The binder covers a mostly helical surface of its target, a DUF2853 family protein from Phyllobacteriaceae. Two helical stretches offer a mix of nonpolar and polar side chains, and a loop near the N-terminus lies alongside. The binder is a nanobody, numbered sequentially along its chain. Every structure and outcome here is computed, and none rests on a binding measurement.

Target: MDDHLADIRRYDPTADAEAVERIVKYLGVALRNPRSVHIDPQESRQIARVRDKWCSGRLGCSDGEKCHLATEMAALAMDGDGEKRRVTFYYLVAKQLGRLEAL

Starting nanobody: QVQLQESGGGLVQAGGSLRLSCAASGRTSIIFIMGWFRQAPGKEREFVTAIEVLSGSTNYADSVKGRFTISRDNAKNTAYLQMNSLKPEDTAVYYCAGSVRFGYIEAEGYNYWGQGTQVTVSS

Each variant is compared with the parent, the best design so far.

## Variant 1: position 54

The first swap puts tryptophan in place of Leu54, a CDR2 residue that rests against the target's Leu69, Ala70 and Gln96. Predicted binding is sharply reduced. No reliable pose emerges, perhaps because the double ring is too bulky for this spot.

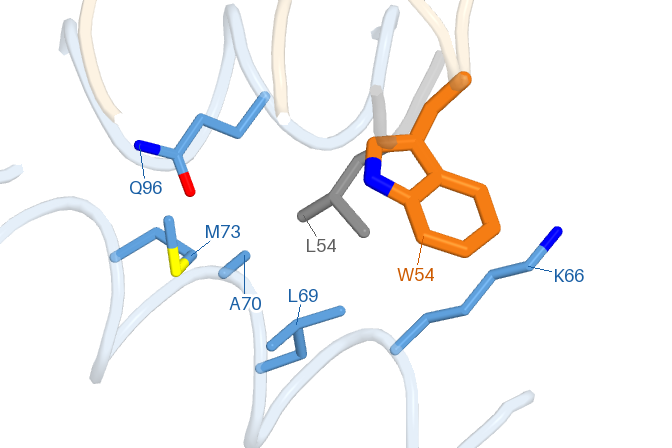
Tryptophan in place of Leu54 near target Leu69, Ala70 and Gln96, with the old side chain gray, the new one orange and target residues blue. The close-ups each come from a single predicted structure, whose polar contacts are dashed; the text follows the consensus of the predictions, so the two can differ.

## Variant 2: position 54

Next comes histidine in place of Leu54, beside the same target residues. This variant comes out far behind in the prediction, with its placement uncertain. A flat, polar ring probably suits Leu69 and Ala70 poorly.

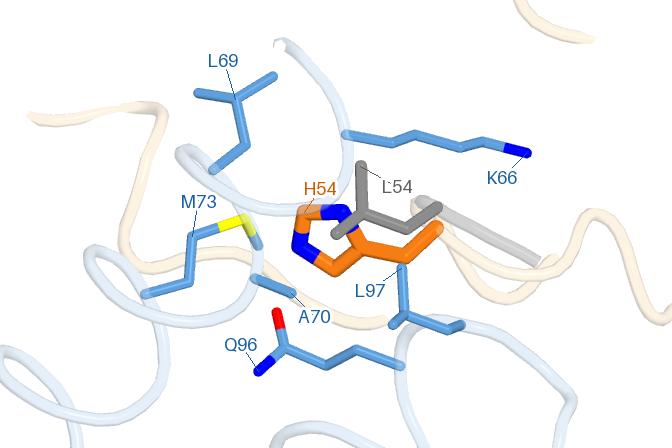
Histidine in place of Leu54, laid onto the parent's pose near target Leu69, Ala70 and Gln96.

## Variant 3: positions 32 and 104

Two swaps come together: tyrosine in place of Phe32 (CDR1), which contacts target Met73, Ala77 and Gln96, and phenylalanine in place of Tyr104 (CDR3), which touches target Pro13. The modelled interface deteriorates badly. One ring gains a hydroxyl and the other loses one, but without a dependable pose neither can be singled out.

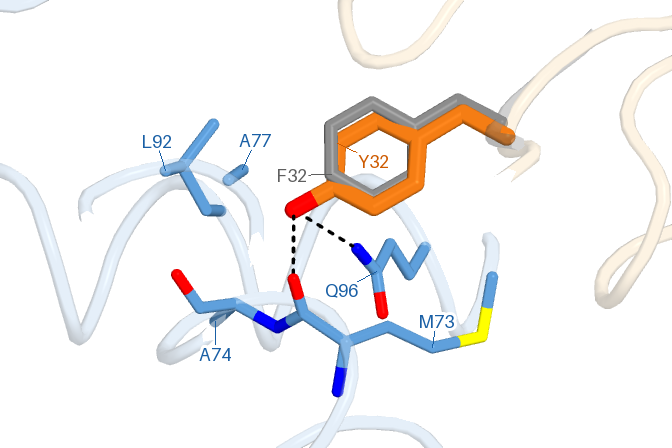
Tyrosine in place of Phe32, near target Met73, Ala77 and Gln96.

## Variant 4: position 32

Alanine in place of Phe32 removes the ring lying on target Met73, Ala77 and Gln96. The swap is predicted to destabilize the complex. Alanine only grazes Met73 and Gln96, and the binder's Tyr104 loses Pro13. A methyl group seems too small to cover this patch.

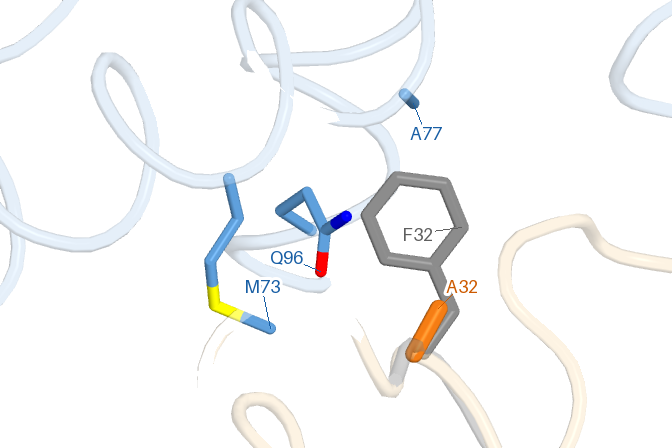
Alanine in place of Phe32, near target Met73, Ala77 and Gln96.

## Variant 5: position 102

This variant has leucine in place of Phe102. The CDR3 phenylalanine forms a backbone-to-backbone hydrogen bond with target Tyr11 and nestles against Asp12, Leu92, Lys95 and Gln96. Predicted binding is greatly reduced, and no trustworthy pose remains. Leucine is also nonpolar, so the ring's size or flatness probably matters.

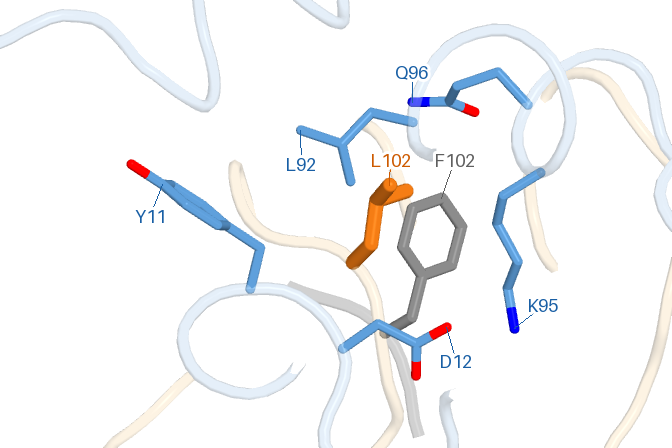
Leucine in place of Phe102, near target Tyr11, Asp12, Leu92, Lys95 and Gln96.

## Variant 6: position 102

With asparagine in place of Phe102, a small amide replaces the ring between the target's loop and helix. The prediction puts it far behind and cannot settle its position. Like leucine, asparagine may fail to fill the space.

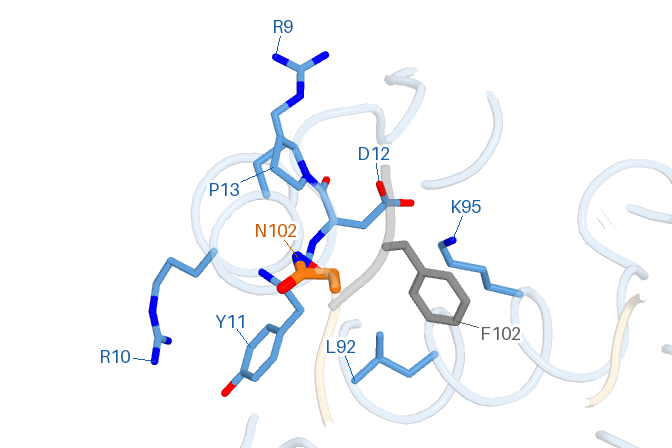
Asparagine in place of Phe102, near target Tyr11, Asp12, Leu92 and Lys95.

## Variant 7: position 54

Glycine in place of Leu54 deletes the side chain touching target Leu69, Ala70 and Gln96. The modelled interface deteriorates severely, leaving no credible pose. Lost packing is a likely cause, and a more flexible loop may contribute.

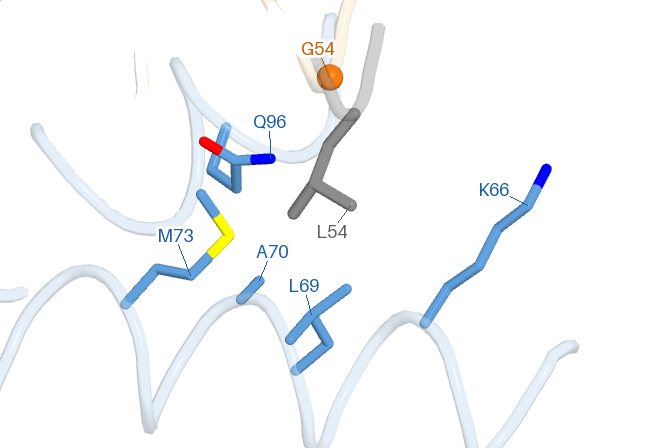
Glycine in place of Leu54, near target Leu69, Ala70 and Gln96.

## Variant 8: position 101

Aspartate in place of Arg101 reverses a charge in CDR3. The arginine hydrogen-bonds to the backbone of target Arg10 and leans on Tyr11. The swap is predicted to destabilize the complex strongly, and the docking becomes uncertain. Aspartate may be too short for these contacts, or repelled by target Asp12.

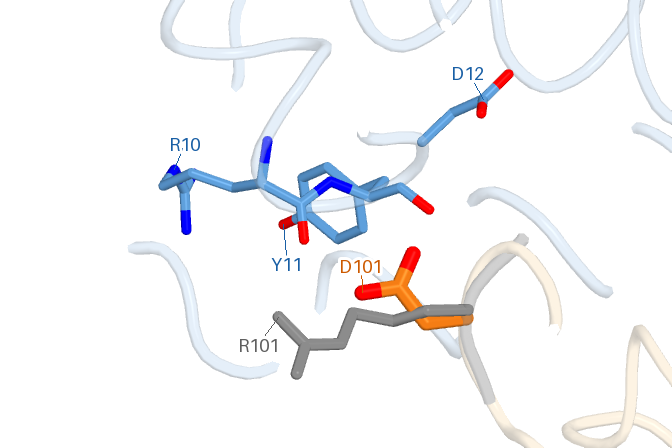
Aspartate in place of Arg101, laid onto the parent's pose near target Arg10, Tyr11 and Asp12.

## Variant 9: position 54

Valine in place of Leu54 offers target Leu69, Ala70 and Gln96 a shorter nonpolar group. It comes out behind in the prediction, though less so than the earlier swaps here, and its pose is also unreliable. Together they suggest that this site needs both leucine's nonpolar character and its dimensions.

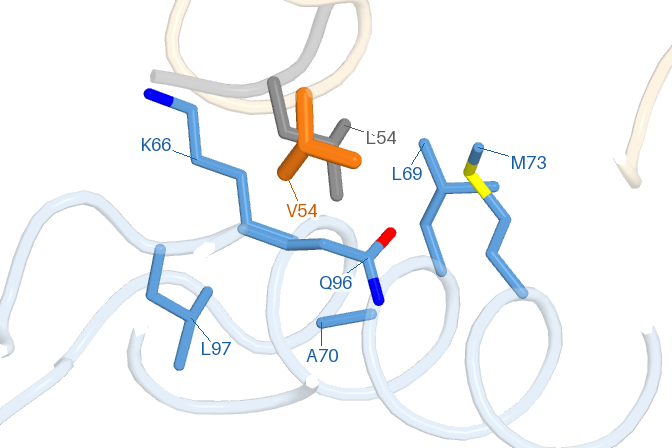
Valine in place of Leu54, near target Leu69, Ala70 and Gln96.

## Variant 10: positions 30 and 32

CDR1 receives threonine in place of Ile30, which brushes target Leu76, and tyrosine in place of Phe32, which lies on Met73, Ala77 and Gln96. Predicted binding is reduced. Threonine still brushes Leu76, while tyrosine keeps the ring's contacts and adds a hydrogen bond to Gln96. These contacts do not explain the loss.

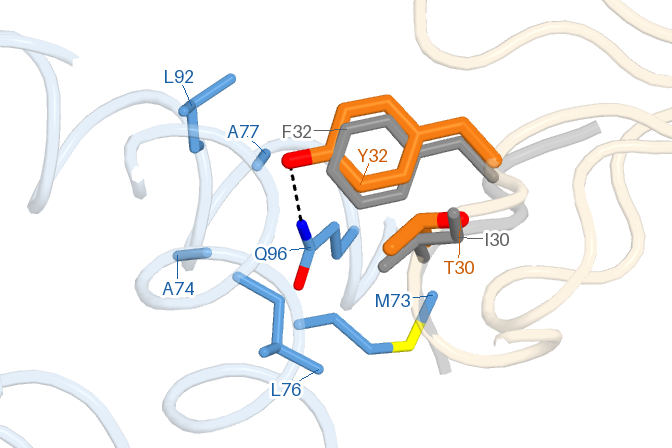
Threonine in place of Ile30 and tyrosine in place of Phe32, near target Met73, Leu76, Ala77 and Gln96.

## Variant 11: positions 30 and 32

Valine in place of Ile30, at the edge of target Leu76, now accompanies tyrosine in place of Phe32, over Met73, Ala77 and Gln96. The modelled interface deteriorates. Valine packs against Leu76 and tyrosine adds hydrogen bonds to Gln96 and the Met73 backbone, but the binder's Phe102 loses Leu92. Burying a hydroxyl may cost more than its bonds repay, although this tyrosine has not been tested alone.

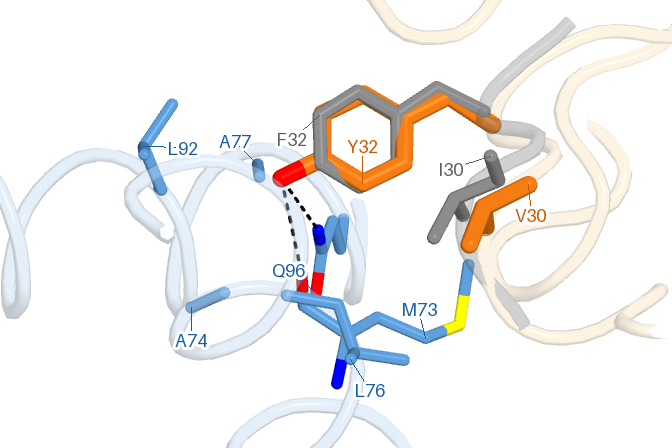
Valine in place of Ile30 and tyrosine in place of Phe32, near target Met73, Leu76, Ala77 and Gln96.

## Variant 12: position 103

Here CDR3 has threonine in place of Gly103, which only skims target Asp12 and Thr14. Predicted binding is improved, and this variant becomes the parent. Threonine makes no lasting target contact. The binder's Glu52 loses its salt bridge to Lys95, Phe102 loses Leu92, and Tyr104 loses Pro13. Contacts cannot account for the gain, but threonine may stiffen the loop.

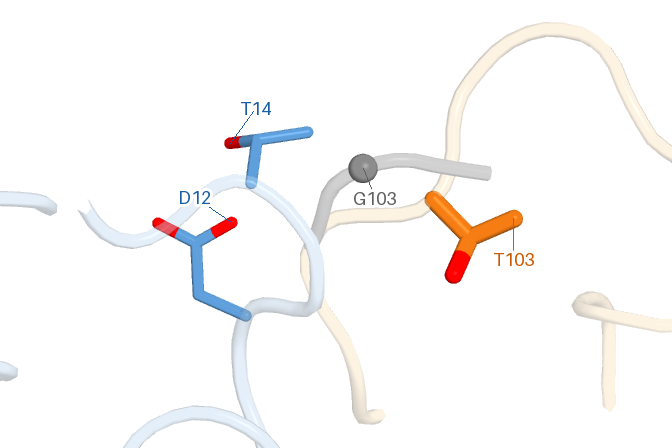
Threonine in place of Gly103, near target Asp12 and Thr14.

## Variant 13: position 27

Histidine in place of Arg27 alters a CDR1 residue in light contact with target Leu76 and Asp79. Predicted binding is essentially unchanged, so the parent stays. Histidine just reaches Leu76, and this peripheral position seems to contribute little.

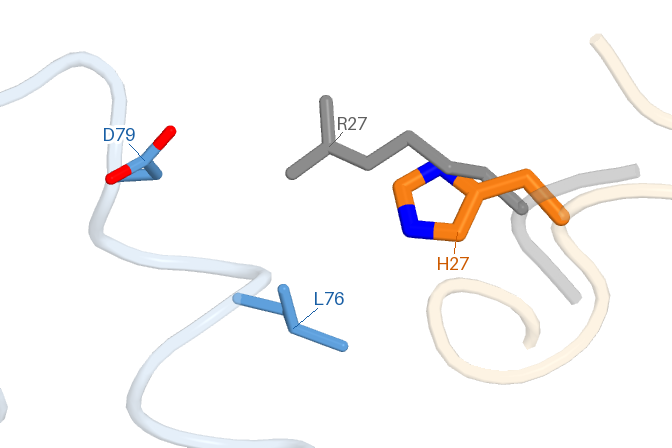
Histidine in place of Arg27, near target Leu76 and Asp79.

## Variant 14: positions 30 and 102

This variant combines arginine in place of Ile30, which now packs against target Leu76, with proline in place of Phe102, which bonds to Tyr11 and touches Asp12 and Lys95. It falls far behind in the prediction, with no convincing pose. Proline lacks both an aromatic ring and a backbone NH, while arginine brings charge to a nonpolar contact. Either could be responsible.

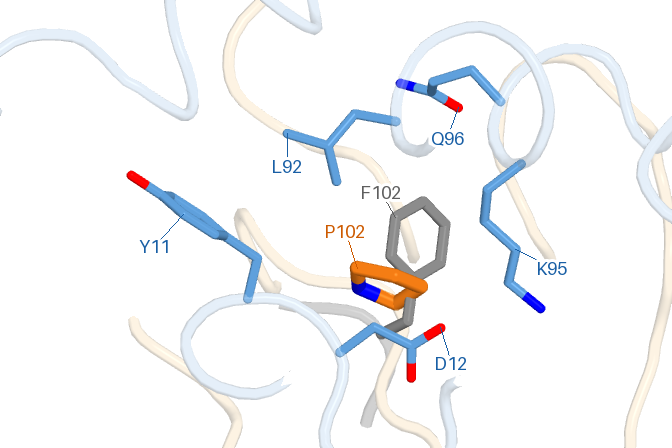
Proline in place of Phe102, near target Tyr11, Asp12 and Lys95.

## Variant 15: positions 33 and 105

The swaps are valine in place of Ile33 (CDR1) and arginine in place of Ile105 (CDR3). Neither isoleucine touches the target consistently. The pair is predicted to stabilize the complex, and both are carried forward. The new residues also lack stable target contacts, so the effect may be indirect, and neither can take the credit alone.

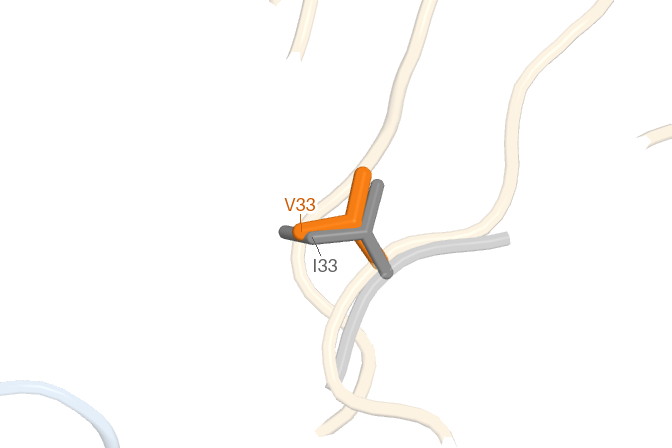
Valine in place of Ile33, with no target residue close enough to be drawn.

## Variant 16: position 29

Leucine in place of Ser29 enlarges a CDR1 side chain that grazes target Met73 and Leu76. The modelled interface improves, giving a new parent. Leucine settles against Glu72, Met73 and Leu76, probably burying nonpolar helix surface that serine leaves exposed.

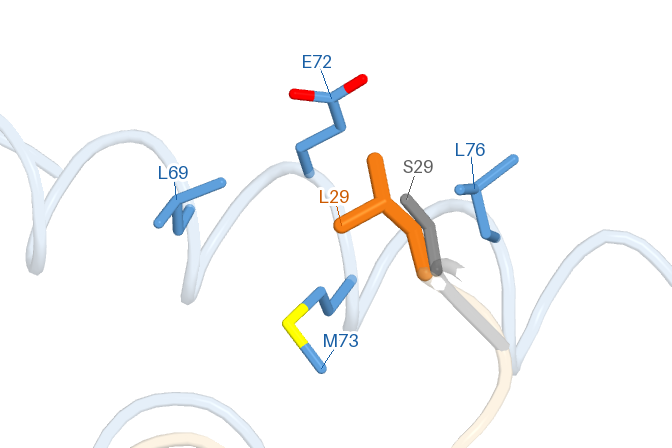
Leucine in place of Ser29, near target Glu72, Met73 and Leu76.

## Variant 17: position 52

Isoleucine in place of Glu52 removes a CDR2 charge that, in this parent, again forms a salt bridge with target Lys95. Predicted binding is about the same, and the swap is not kept. Isoleucine only brushes Lys95 and Gln96, but the binder's Ser55 gains contact with Leu97, and Phe102 with Gln96. That packing may offset the lost bridge.

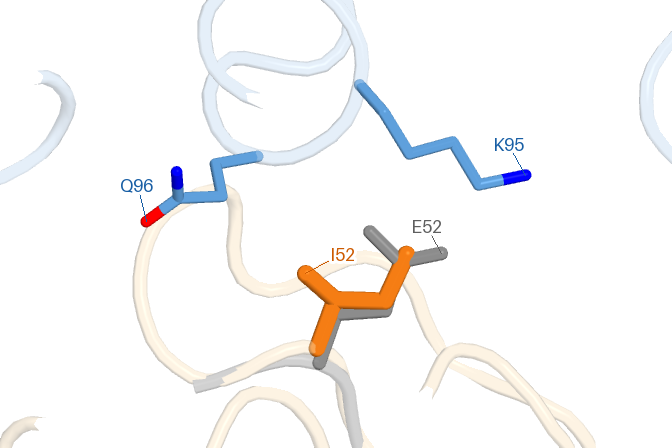
Isoleucine in place of Glu52, near target Lys95 and Gln96.

## What the target wants

The best design is variant 16, which carries Leu29, Val33, Thr103 and Arg105. It comes out far ahead of the starting nanobody in the prediction, with a confidently modelled interface.

Final nanobody: QVQLQESGGGLVQAGGSLRLSCAASGRTLIIFVMGWFRQAPGKEREFVTAIEVLSGSTNYADSVKGRFTISRDNAKNTAYLQMNSLKPEDTAVYYCAGSVRFTYREAEGYNYWGQGTQVTVSS

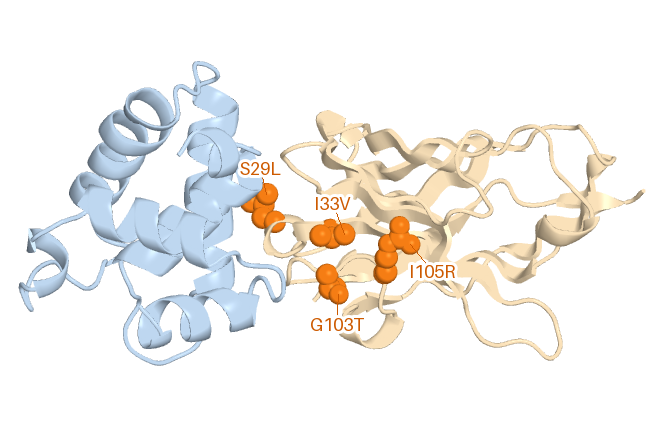
The final complex, with the target pale blue, the binder pale orange and side chains that differ from the start as orange spheres.

The predictions favor well-fitted nonpolar side chains: the binder's Leu29 and Phe32 on the helix around target Met73, Leu54 against Leu69, Ala70 and Gln96, and Phe102 between Asp12, Leu92 and Lys95. Arginine is preferred to aspartate at binder position 101, beside target Tyr11. Behind the contact surface, Thr103 and the Val33 and Arg105 pair are favored.

Backbone hydrogen bonds join the binder's Ser55 to Gln96 and Phe102 to Tyr11. Its Tyr104 and Glu52 both engage Lys95, although the Glu52 salt bridge appears replaceable, as does Arg27.

The predictions argue against resizing Leu54 or making it polar, removing the ring at 32 or 102, and reversing the charge at 101. They also caution against counting on extra hydrogen bonds, since every variant with tyrosine at 32, always alongside another swap, comes out behind.